The starting design is a 126-residue nanobody that sits against a ferric uptake regulator family protein from Dyadobacter jiangsuensis. Every structure and every change in binding described here is a computer prediction, not a measurement.

Target sequence: MIHSDSQSSALECLTAFFTRIQKDPKIGPSHIALYLTIWKETISSGNPGHLAIYSRSLMKGAKINSSSTYSRVLKDLCNGGYICFEPSYFHNQPSRYLLVPP

Starting nanobody: QVQLQESGGGLVQAGGSLRLSCAASGSTRAIVITGWYRQAPGKEREFVAGITFSGRTDYADSVKGRFTISRDNAKNTVYLQMNSLKPEDTAVYYCAVIGYRPIVRLTRDPEEYDYWGQGTQVTVSS

In silico complex, binder last:
């Protein structure tokens, strides 16, 4: 019931996200779905502030069926300052994501 | 605006150990990489080690196996554990950080780093 520092920071990110996208015409329903999926997985992980997860899992959670759509949506979120992305070079390693604090 | 304060430097005999700390304060939004550099008198500043927000690391060849970089997210602090110190490790050690980037990749290029500390002296006597 009492919020931890990491849960409070995650909530600030989510609140700021919805405020900021009101003025960002690049952000549509798929972007919102992907952001919320990353946000939910981040708060569920054991690593406050960042997420390590395979892109296929994020695509499934966000209801994004094509890799090209996922890549475009992720790029828009990153370029918009909502997410930092640390790519994986190998198939057997997850990518890493950071929710950008307000 | 990020301020960095290094600490933990000093004089140590060859073979000894020191732990350097880099504490970040101010507007620390999305620090995605922290690096350590060193500069000996009359030499160029050189890369020592770097760490990403997710814990991926890189080390200069001259320090691999002897130095370990780590981070404490709760304290906004990055550490450099320096073991088996040699006189050649004598230098001023600087921490540096990269703020927000859309795509995060480790880099040894000092011009990519946004903010720098004041430095802490490490002296290794023979």
């Amino acid at each position: 019931m009492i919020h931890s520092d990491s849960q409070s920071s995650a909530l600030e990110c989510l609140t700021a996200f919805f405020t900021r996208i009101q003025k960002d015409p690049k952000i549509g329903p798929s972007h919102i779905a992907l952001y919320l999926t990353i946000w939910k997985e981040t708060i569920s992980s054991g690593n406050p502030g960042h997420l390590a997860i395979y892109s296929r899992s994020l695509m499934k959670g966000a209801k994004i069926n094509s890799s090209s759509t996922y890549s475009r949506v992720l790029k828009d979120l990153c370029n918009g300052g909502y997410i930092c992305f640390e790519p994986s070079y190998f198939h057997n390693q997850p990518s890493r994501y950071l929710l950008v604090p307000p | 605006q990020v301020q960095l304060q290094e600490s933990g430097g000093g004089l140590v005999q060859a073979g000894g150990s020191l732990r350097l700390s880099c504490a970040a304060s101010g507007s620390t939004r999305a620090i995605v990489i922290t690096g350590w550099y060193r500069q000996a008198p009359g030499k160029e500043r050189e890369f020592v080690a770097g760490i990403t927000f997710s814990g991926r690391t890189d080390y200069a060849d001259s320090v691999k196996g002897r130095f370990t970089i780590s981070r404490d997210n709760a304290k906004n602090t990055v550490y450099l554990q320096m073991n088996s110190l040699k006189p050649e490790d004598t230098a001023v050690y600087y921490c540096a950080v990269i703020g927000y980037r859309p795509i995060v990749r480790l880099t040894r290029d000092p011009e990519e780093y946004d903010y720098w500390g004041q430095g802490t002296q490490v002296t290794v006597s023979s």

Residues are numbered sequentially along each chain, not by an antibody scheme. The nanobody's CDR3 lies along a target strand, with Pro102 and Val104 hydrogen bonding backbone to backbone with target Phe85, while its Tyr100 rests on target Gly81, Cys84 and Val100. In CDR2, Phe53 nestles among target His50, Glu86, Arg96, Tyr97 and Leu98, and Thr52, Ser54 and Arg56 make polar contacts with Glu86. From CDR1, Val32 touches target Cys84 and Arg29 reaches the target's C-terminal prolines.

Each variant mutates the nanobody and is compared with the reference, the best design so far.

## Positions 53, 100 and 104

Is p.Phe53Leu/p.Tyr100Asn/p.Val104Ile likely to hurt the interaction? Yes, it is predicted to hurt badly. The variant cannot be placed on the target with confidence, so its contacts are unknown. It removes aromatic rings from both CDR2 and CDR3, a plausible cause, though the mutations cannot be judged separately.

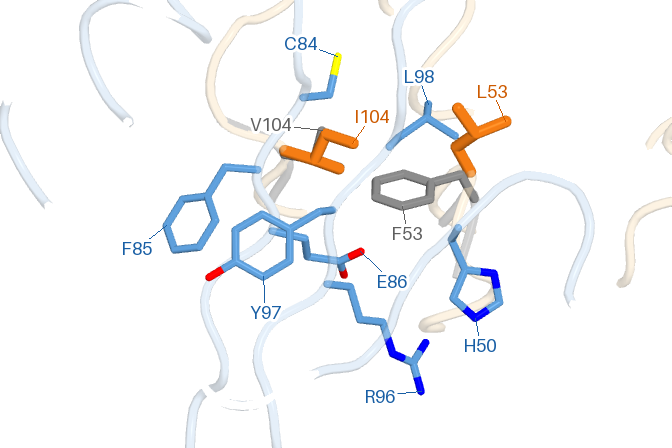
The p.Phe53Leu/p.Val104Ile mutations near target His50, Phe85, Glu86 and Leu98, with old side chains gray, new ones orange and target residues blue. The close-ups each come from a single predicted structure, whose polar contacts are dashed; the description keeps to bonds found in a majority of the models.

## Isoleucine at 102

Does p.Pro102Ile favour or disfavour binding? It strongly disfavours predicted binding. Proline touches Cys78 in a target helix. Isoleucine reaches Asn79 as well, but loses the backbone hydrogen bond to target Phe85. The branched side chain may disturb the pairing of the two chains.

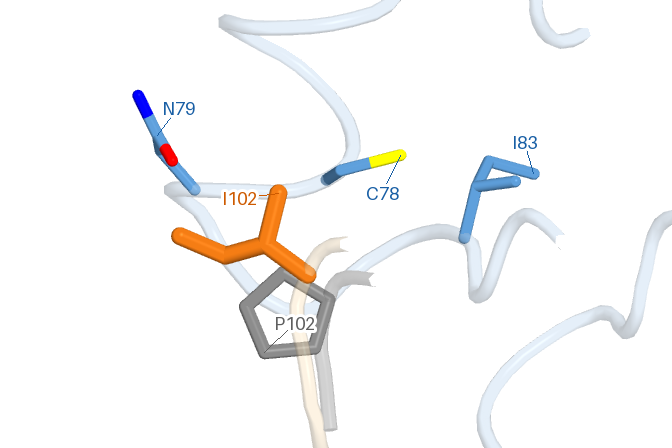
The p.Pro102Ile mutation beside target Cys78, Asn79 and Ile83.

## Leucine at 53

How would p.Phe53Leu alone change the interaction? It is expected to weaken it greatly. Where phenylalanine spans the patch from target His50 to Leu98, leucine only grazes Glu86 and Leu98, and the nanobody's Val32 loses target Cys84. Being hydrophobic is apparently not enough here: the broad, flat ring seems to matter.

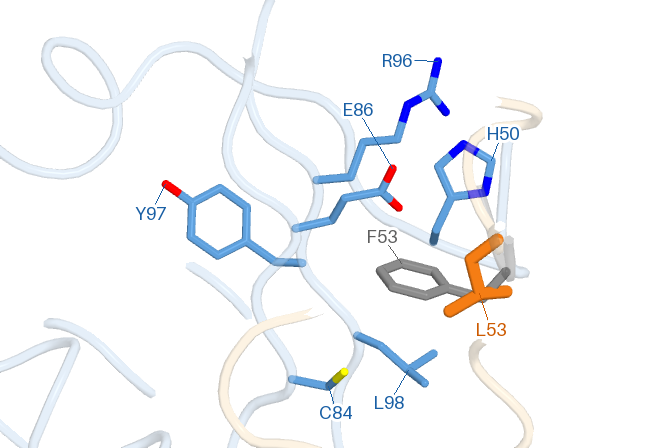
The p.Phe53Leu mutation among target His50, Glu86, Arg96, Tyr97 and Leu98.

## Lysine at 29

Would p.Arg29Lys help or hurt? Neither, really, in the prediction, so the reference stays. Lysine still touches target Pro101 but gives up the hydrogen bond to its backbone and the contact with target Pro102. It also escapes the nearby like charge of target Arg20. These effects may cancel, or may simply matter little.

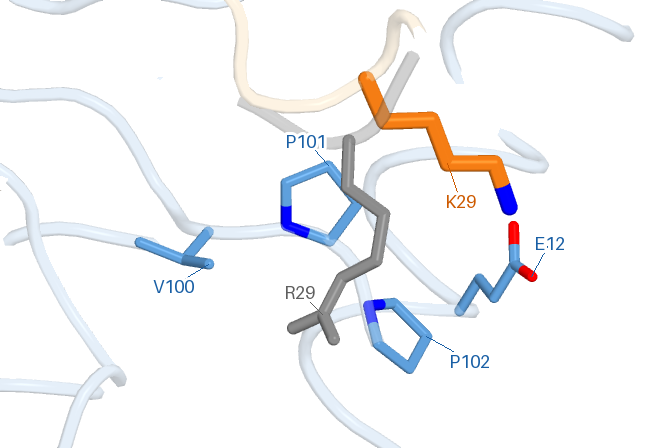
The p.Arg29Lys mutation near target Val100, Pro101 and Pro102.

## Arginine at 102

Is p.Pro102Arg likely to harm the interaction? Yes, the model expects weaker binding. Arginine keeps proline's links to target Cys78 and Phe85 and adds a hydrogen bond to Asn79, but the nanobody's Tyr100 loses its bond to target Gly81. A long side chain here may unsettle the surrounding loop.

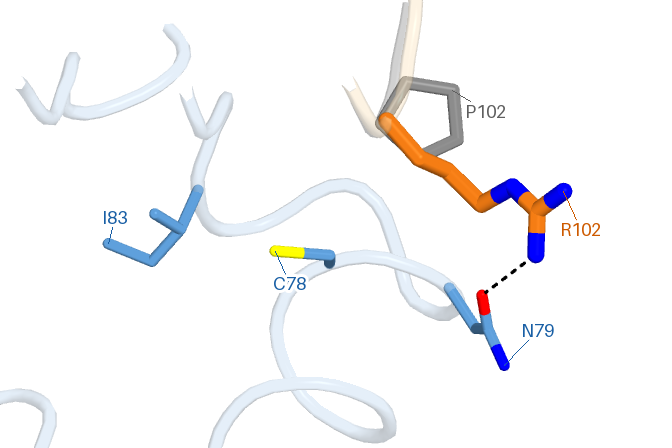
The p.Pro102Arg mutation next to target Cys78, Asn79 and Ile83.

## Phenylalanine at 100

Does p.Tyr100Phe favour or disfavour binding? It favours predicted binding, and this variant becomes the reference. Removing the hydroxyl ends the hydrogen bonds to the backbone of target Cys78 and Gly81, while the ring stays against Gly81, Cys84 and Val100. A hydroxyl must shed water to enter an interface, and these bonds perhaps do not repay that cost.

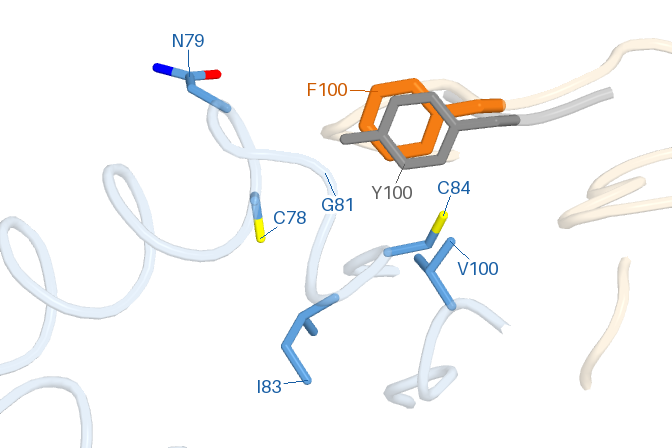
The p.Tyr100Phe mutation with target Cys78, Gly81, Cys84 and Val100.

## Positions 30, 54 and 56

How would p.Ala30Tyr/p.Ser54Val/p.Arg56Thr change the interaction? It would weaken it sharply, according to the model. Tyr30 finds target Val100, but Val54 cannot make serine's hydrogen bonds to target Glu86 and Arg96, and Thr56 trades the Glu86 salt bridge for a hydrogen bond. The nanobody shifts, and its Phe53 leaves target His50 and Arg96. Disruption of CDR2's polar network is one possible explanation.

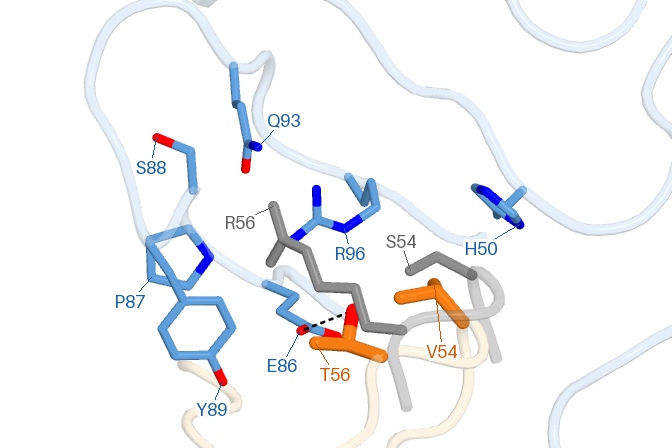
The p.Ser54Val/p.Arg56Thr mutations around target His50, Glu86, Tyr89 and Arg96.

## Positions 29, 53 and 54

Would p.Arg29Tyr/p.Phe53Ile/p.Ser54Gln help or hurt? Hurt, and the predicted loss is large. No reliable binding arrangement emerges. The variant removes both the Phe53 ring and the small serine that bonds to target Glu86 and Arg96. The earlier leucine result makes position 53 a suspect, without clearing the others.

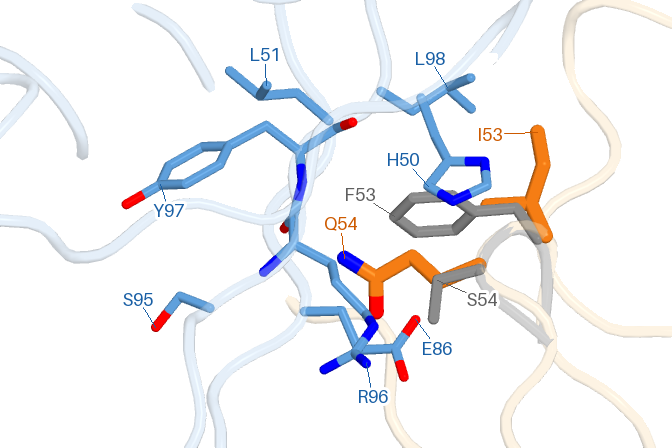
The p.Phe53Ile/p.Ser54Gln mutations, laid onto the earlier design's pose, near target His50, Glu86, Arg96 and Leu98.

## Positions 30, 102 and 110

Is p.Ala30Val/p.Pro102Gly/p.Pro110Ala likely to hurt the interaction? No, it is predicted to help, and all three mutations join Phe100 in the new reference. Val30 settles against target Leu98, which alanine only brushes. Gly102 gives up target Cys78 but keeps the backbone bond to Phe85, and the nanobody's Val104 now leans on Phe85 too. Position 110 has no lasting target contact before or after. A closer fit may explain the gain, but no one mutation can take the credit.

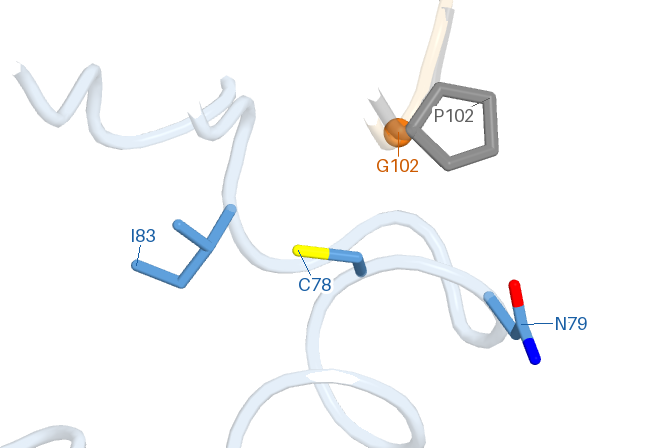
The p.Pro102Gly mutation beside target Cys78, Asn79 and Ile83.

## Positions 29, 30 and 104

Does p.Arg29Leu/p.Val30Tyr/p.Val104Ile favour or disfavour binding? It heavily disfavours binding in the model. Leu29 removes the like charge near target Arg20 but makes no lasting contact, and Tyr30 adds target Pro101 to Leu98. Ile104 keeps its backbone bond, though its packing moves from target Phe85 to Cys84, which the nanobody's Val32 loses. The bulkier side chains may crowd this area.

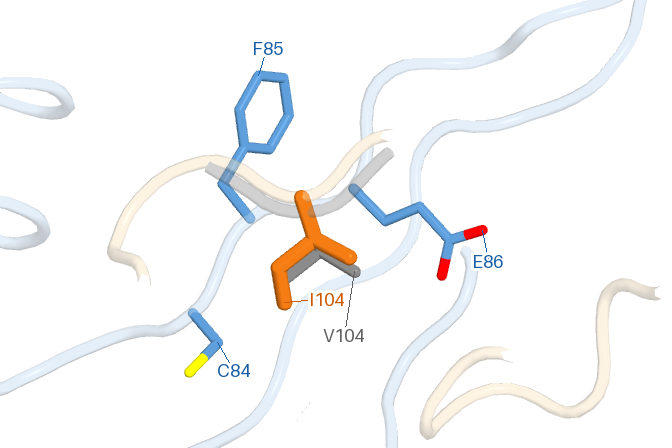
The p.Val104Ile mutation along target Cys84, Phe85 and Glu86.

## Positions 52, 100 and 102

How would p.Thr52Val/p.Phe100Ile/p.Gly102Trp change the interaction? The prediction is a much weaker one. Val52 lacks the hydroxyl that bonds to target Glu86, and Ile100 retains only Gly81 from the ring's footprint. Trp102 spreads over target Ser71, Leu74, Lys75 and Cys78 but loses the backbone bond to Phe85. The new surface apparently cannot make up for these losses.

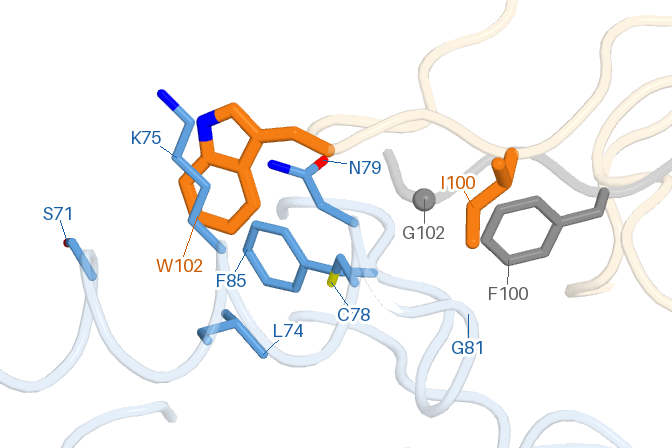
The p.Phe100Ile/p.Gly102Trp mutations with target Leu74, Lys75, Cys78, Gly81 and Phe85.

## Positions 53, 56 and 102

Would p.Phe53Ile/p.Arg56Tyr/p.Gly102Glu help or hurt? It is expected to hurt a great deal. The model cannot settle on a bound position. The Phe53 ring and the charge that pairs with target Glu86 both go, while a charged side chain replaces glycine next to the target strand. Any of these could contribute.

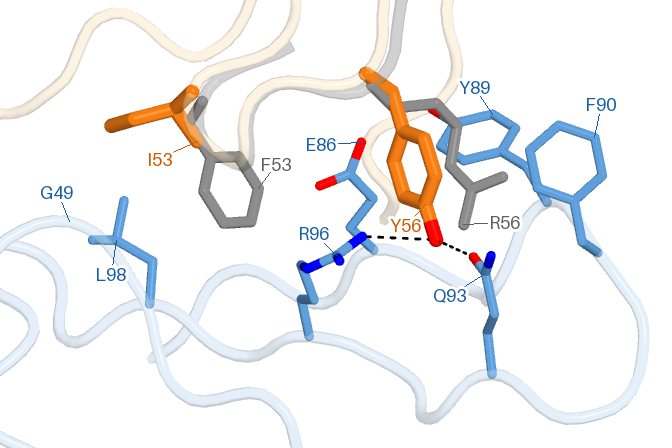
The p.Phe53Ile/p.Arg56Tyr mutations near target Glu86, Tyr89, Arg96 and Leu98.

## Positions 102, 104 and 105

Is p.Gly102Leu/p.Val104His/p.Arg105Ile likely to damage the interaction? Yes, severely, the prediction says. The variant's placement is too uncertain to read contacts from. In the reference, Gly102 and Val104 pair with target Phe85 and Arg105 rests on target Pro87, so larger side chains at 102 and 104 may obstruct that close approach.

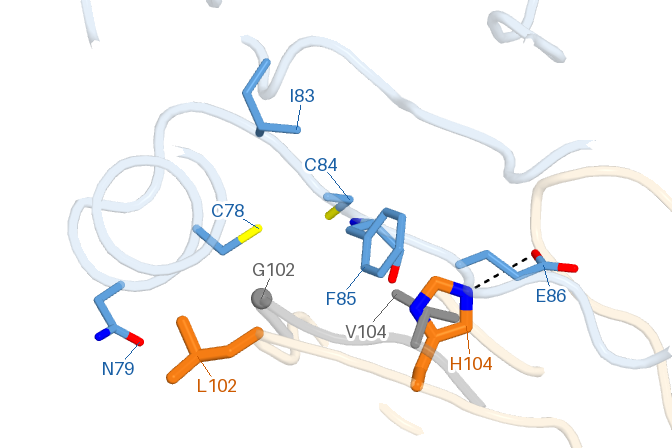
The p.Gly102Leu/p.Val104His mutations beside target Cys78, Cys84, Phe85 and Glu86.

## Positions 100, 101 and 102

Does p.Phe100Trp/p.Arg101Asn/p.Gly102His favour or disfavour binding? It is computed to disfavour it strongly. Despite its size, Trp100 holds on to target Gly81 while losing Cys84 and Val100. Asn101, like the arginine before it, only skims target Cys84. His102 touches target Cys78 but loses the Phe85 backbone bond. The loop seems unable to seat both larger rings.

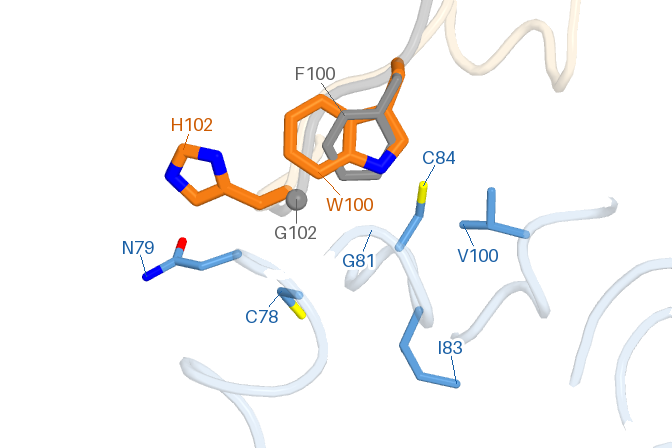
The p.Phe100Trp/p.Gly102His mutations among target Cys78, Gly81, Cys84 and Val100.

## Positions 29, 53 and 56

How would p.Arg29Met/p.Phe53Trp/p.Arg56Leu change the interaction? It would greatly weaken predicted binding. Met29 makes no lasting contact, Trp53 covers the same target residues as phenylalanine, and Leu56 loses the salt bridge to target Glu86. The nanobody's Val32 and Val104 also stop packing against target Cys84 and Phe85, respectively. The larger ring or the nonpolar residue beside Glu86 could be responsible.

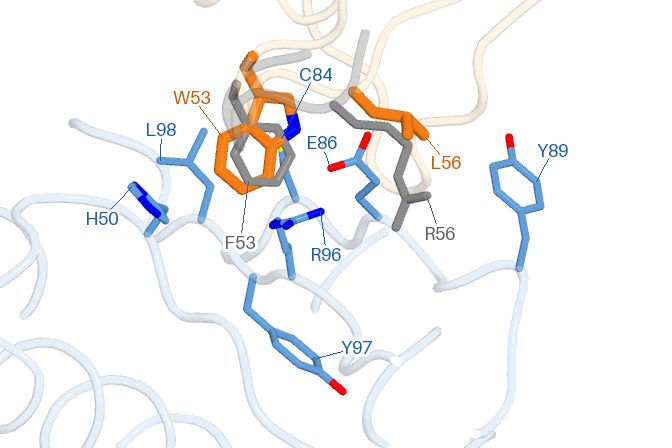
The p.Phe53Trp/p.Arg56Leu mutations with target His50, Glu86, Tyr89, Arg96 and Leu98.

## Serine at 56

Would p.Arg56Ser help or hurt? Neither, as modelled, and the reference keeps arginine. Serine gives up the salt bridge to target Glu86 and the contact with Tyr89, but hydrogen bonds to both Glu86 and Arg96. It also removes a positive charge from beside Arg96. The salt bridge thus looks replaceable by a well-placed hydroxyl.

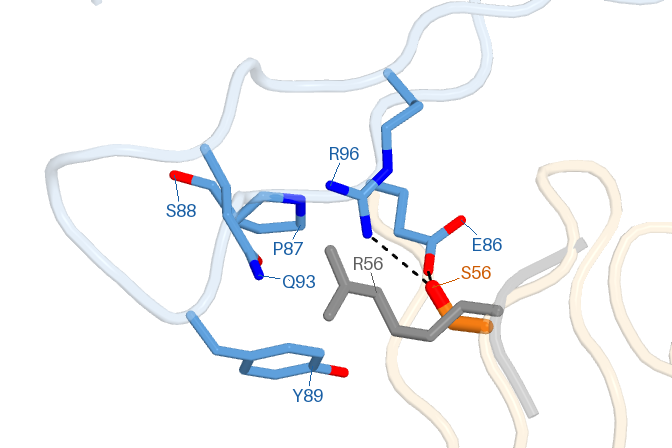
The p.Arg56Ser mutation near target Glu86, Tyr89 and Arg96.

## Positions 53, 99 and 100

Is p.Phe53Trp/p.Gly99Leu/p.Phe100Tyr likely to hurt the interaction? Yes, a large drop is predicted. Trp53 adds target Cys84 to its contacts, Tyr100 bonds to the backbone of target Cys78 and Ile83, and position 99 still has no lasting contact. Yet the nanobody's Val32, Ser54 and Val104 each lose some packing. Tyrosine has already fared worse than phenylalanine at 100, and the added bulk at 53 or 99 may compound that.

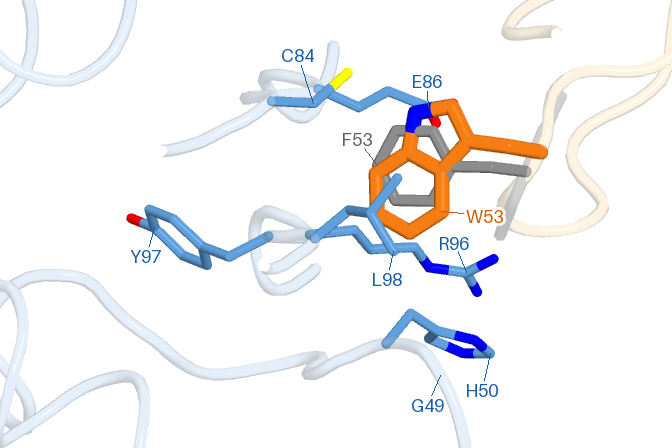
The p.Phe53Trp mutation among target His50, Cys84, Glu86, Arg96 and Leu98.

## Positions 29, 56 and 102

Does p.Arg29Pro/p.Arg56Tyr/p.Gly102Asn favour or disfavour binding? It disfavours predicted binding. Pro29 has no lasting hold on the target. Tyr56 exchanges the Glu86 salt bridge for hydrogen bonds to target Gln93 and Arg96. Asn102 keeps the Phe85 backbone bond, touches target Cys78 and bonds to Asn79. These contacts look reasonable and do not explain the decline.

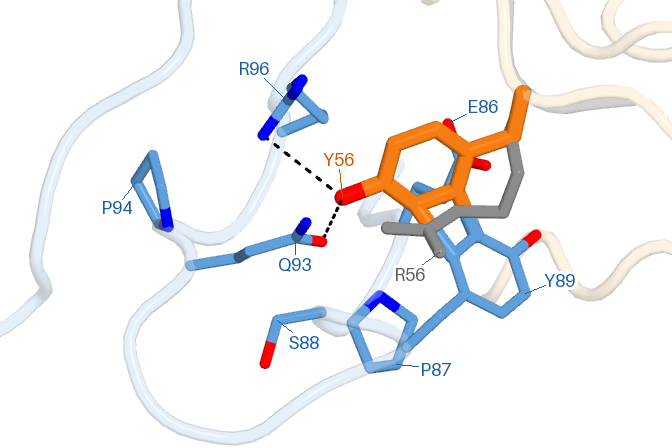
The p.Arg56Tyr mutation with target Glu86, Tyr89, Gln93 and Arg96.

## Glutamine at 102

How would p.Gly102Gln change the interaction? It is expected to weaken it greatly. Glutamine preserves the backbone bond to target Phe85, adds contact with Cys78 and hydrogen bonds to Asn79, so no lost contact accounts for the result. Glycine's small size or backbone freedom may be worth more than anything gained against the helix.

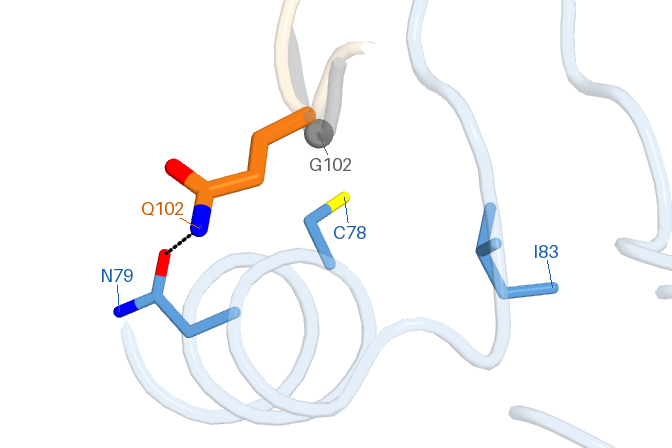
The p.Gly102Gln mutation beside target Cys78, Asn79 and Ile83.

## The resulting design

The best design overall carries p.Ala30Val/p.Tyr100Phe/p.Pro102Gly/p.Pro110Ala. Its interface is modelled with confidence, and its predicted binding is far better than the starting nanobody's.

Final nanobody: QVQLQESGGGLVQAGGSLRLSCAASGSTRVIVITGWYRQAPGKEREFVAGITFSGRTDYADSVKGRFTISRDNAKNTVYLQMNSLKPEDTAVYYCAVIGFRGIVRLTRDAEEYDYWGQGTQVTVSS

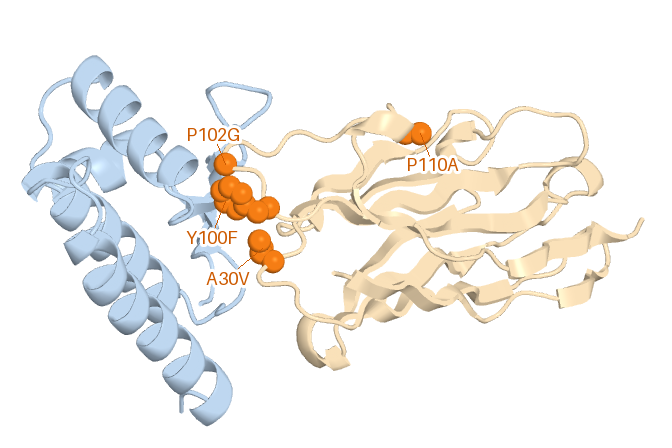
The whole final complex, with the target pale blue, the nanobody pale orange and side chains that differ from the start shown as orange spheres.

## What this target wants

The predictions favour a phenylalanine at each of two sites. Nanobody position 53 covers the patch around target His50, Arg96 and Leu98, and position 100 covers target Gly81, Cys84 and Val100. Leucine at 53 and tyrosine at 100 each do worse in direct comparisons, and every combination with another replacement at either site fares badly.

They also favour close backbone pairing with target Phe85, using glycine at 102 and valine at 104. Larger side chains at 102 are best avoided, even when they add hydrogen bonds to target Asn79.

Around target Glu86 and Arg96, the favoured side chains are polar: threonine at 52, serine at 54, and arginine or serine at 56. Hydrophobic replacements there appear only in poorly performing combinations. In CDR1, valines at 30 and 32 supply modest packing against target Leu98 and Cys84, and position 29 accepts lysine in place of arginine. Throughout, the predictions favour preserving the fit of the two rings and the paired backbone over adding bulk to collect more contacts.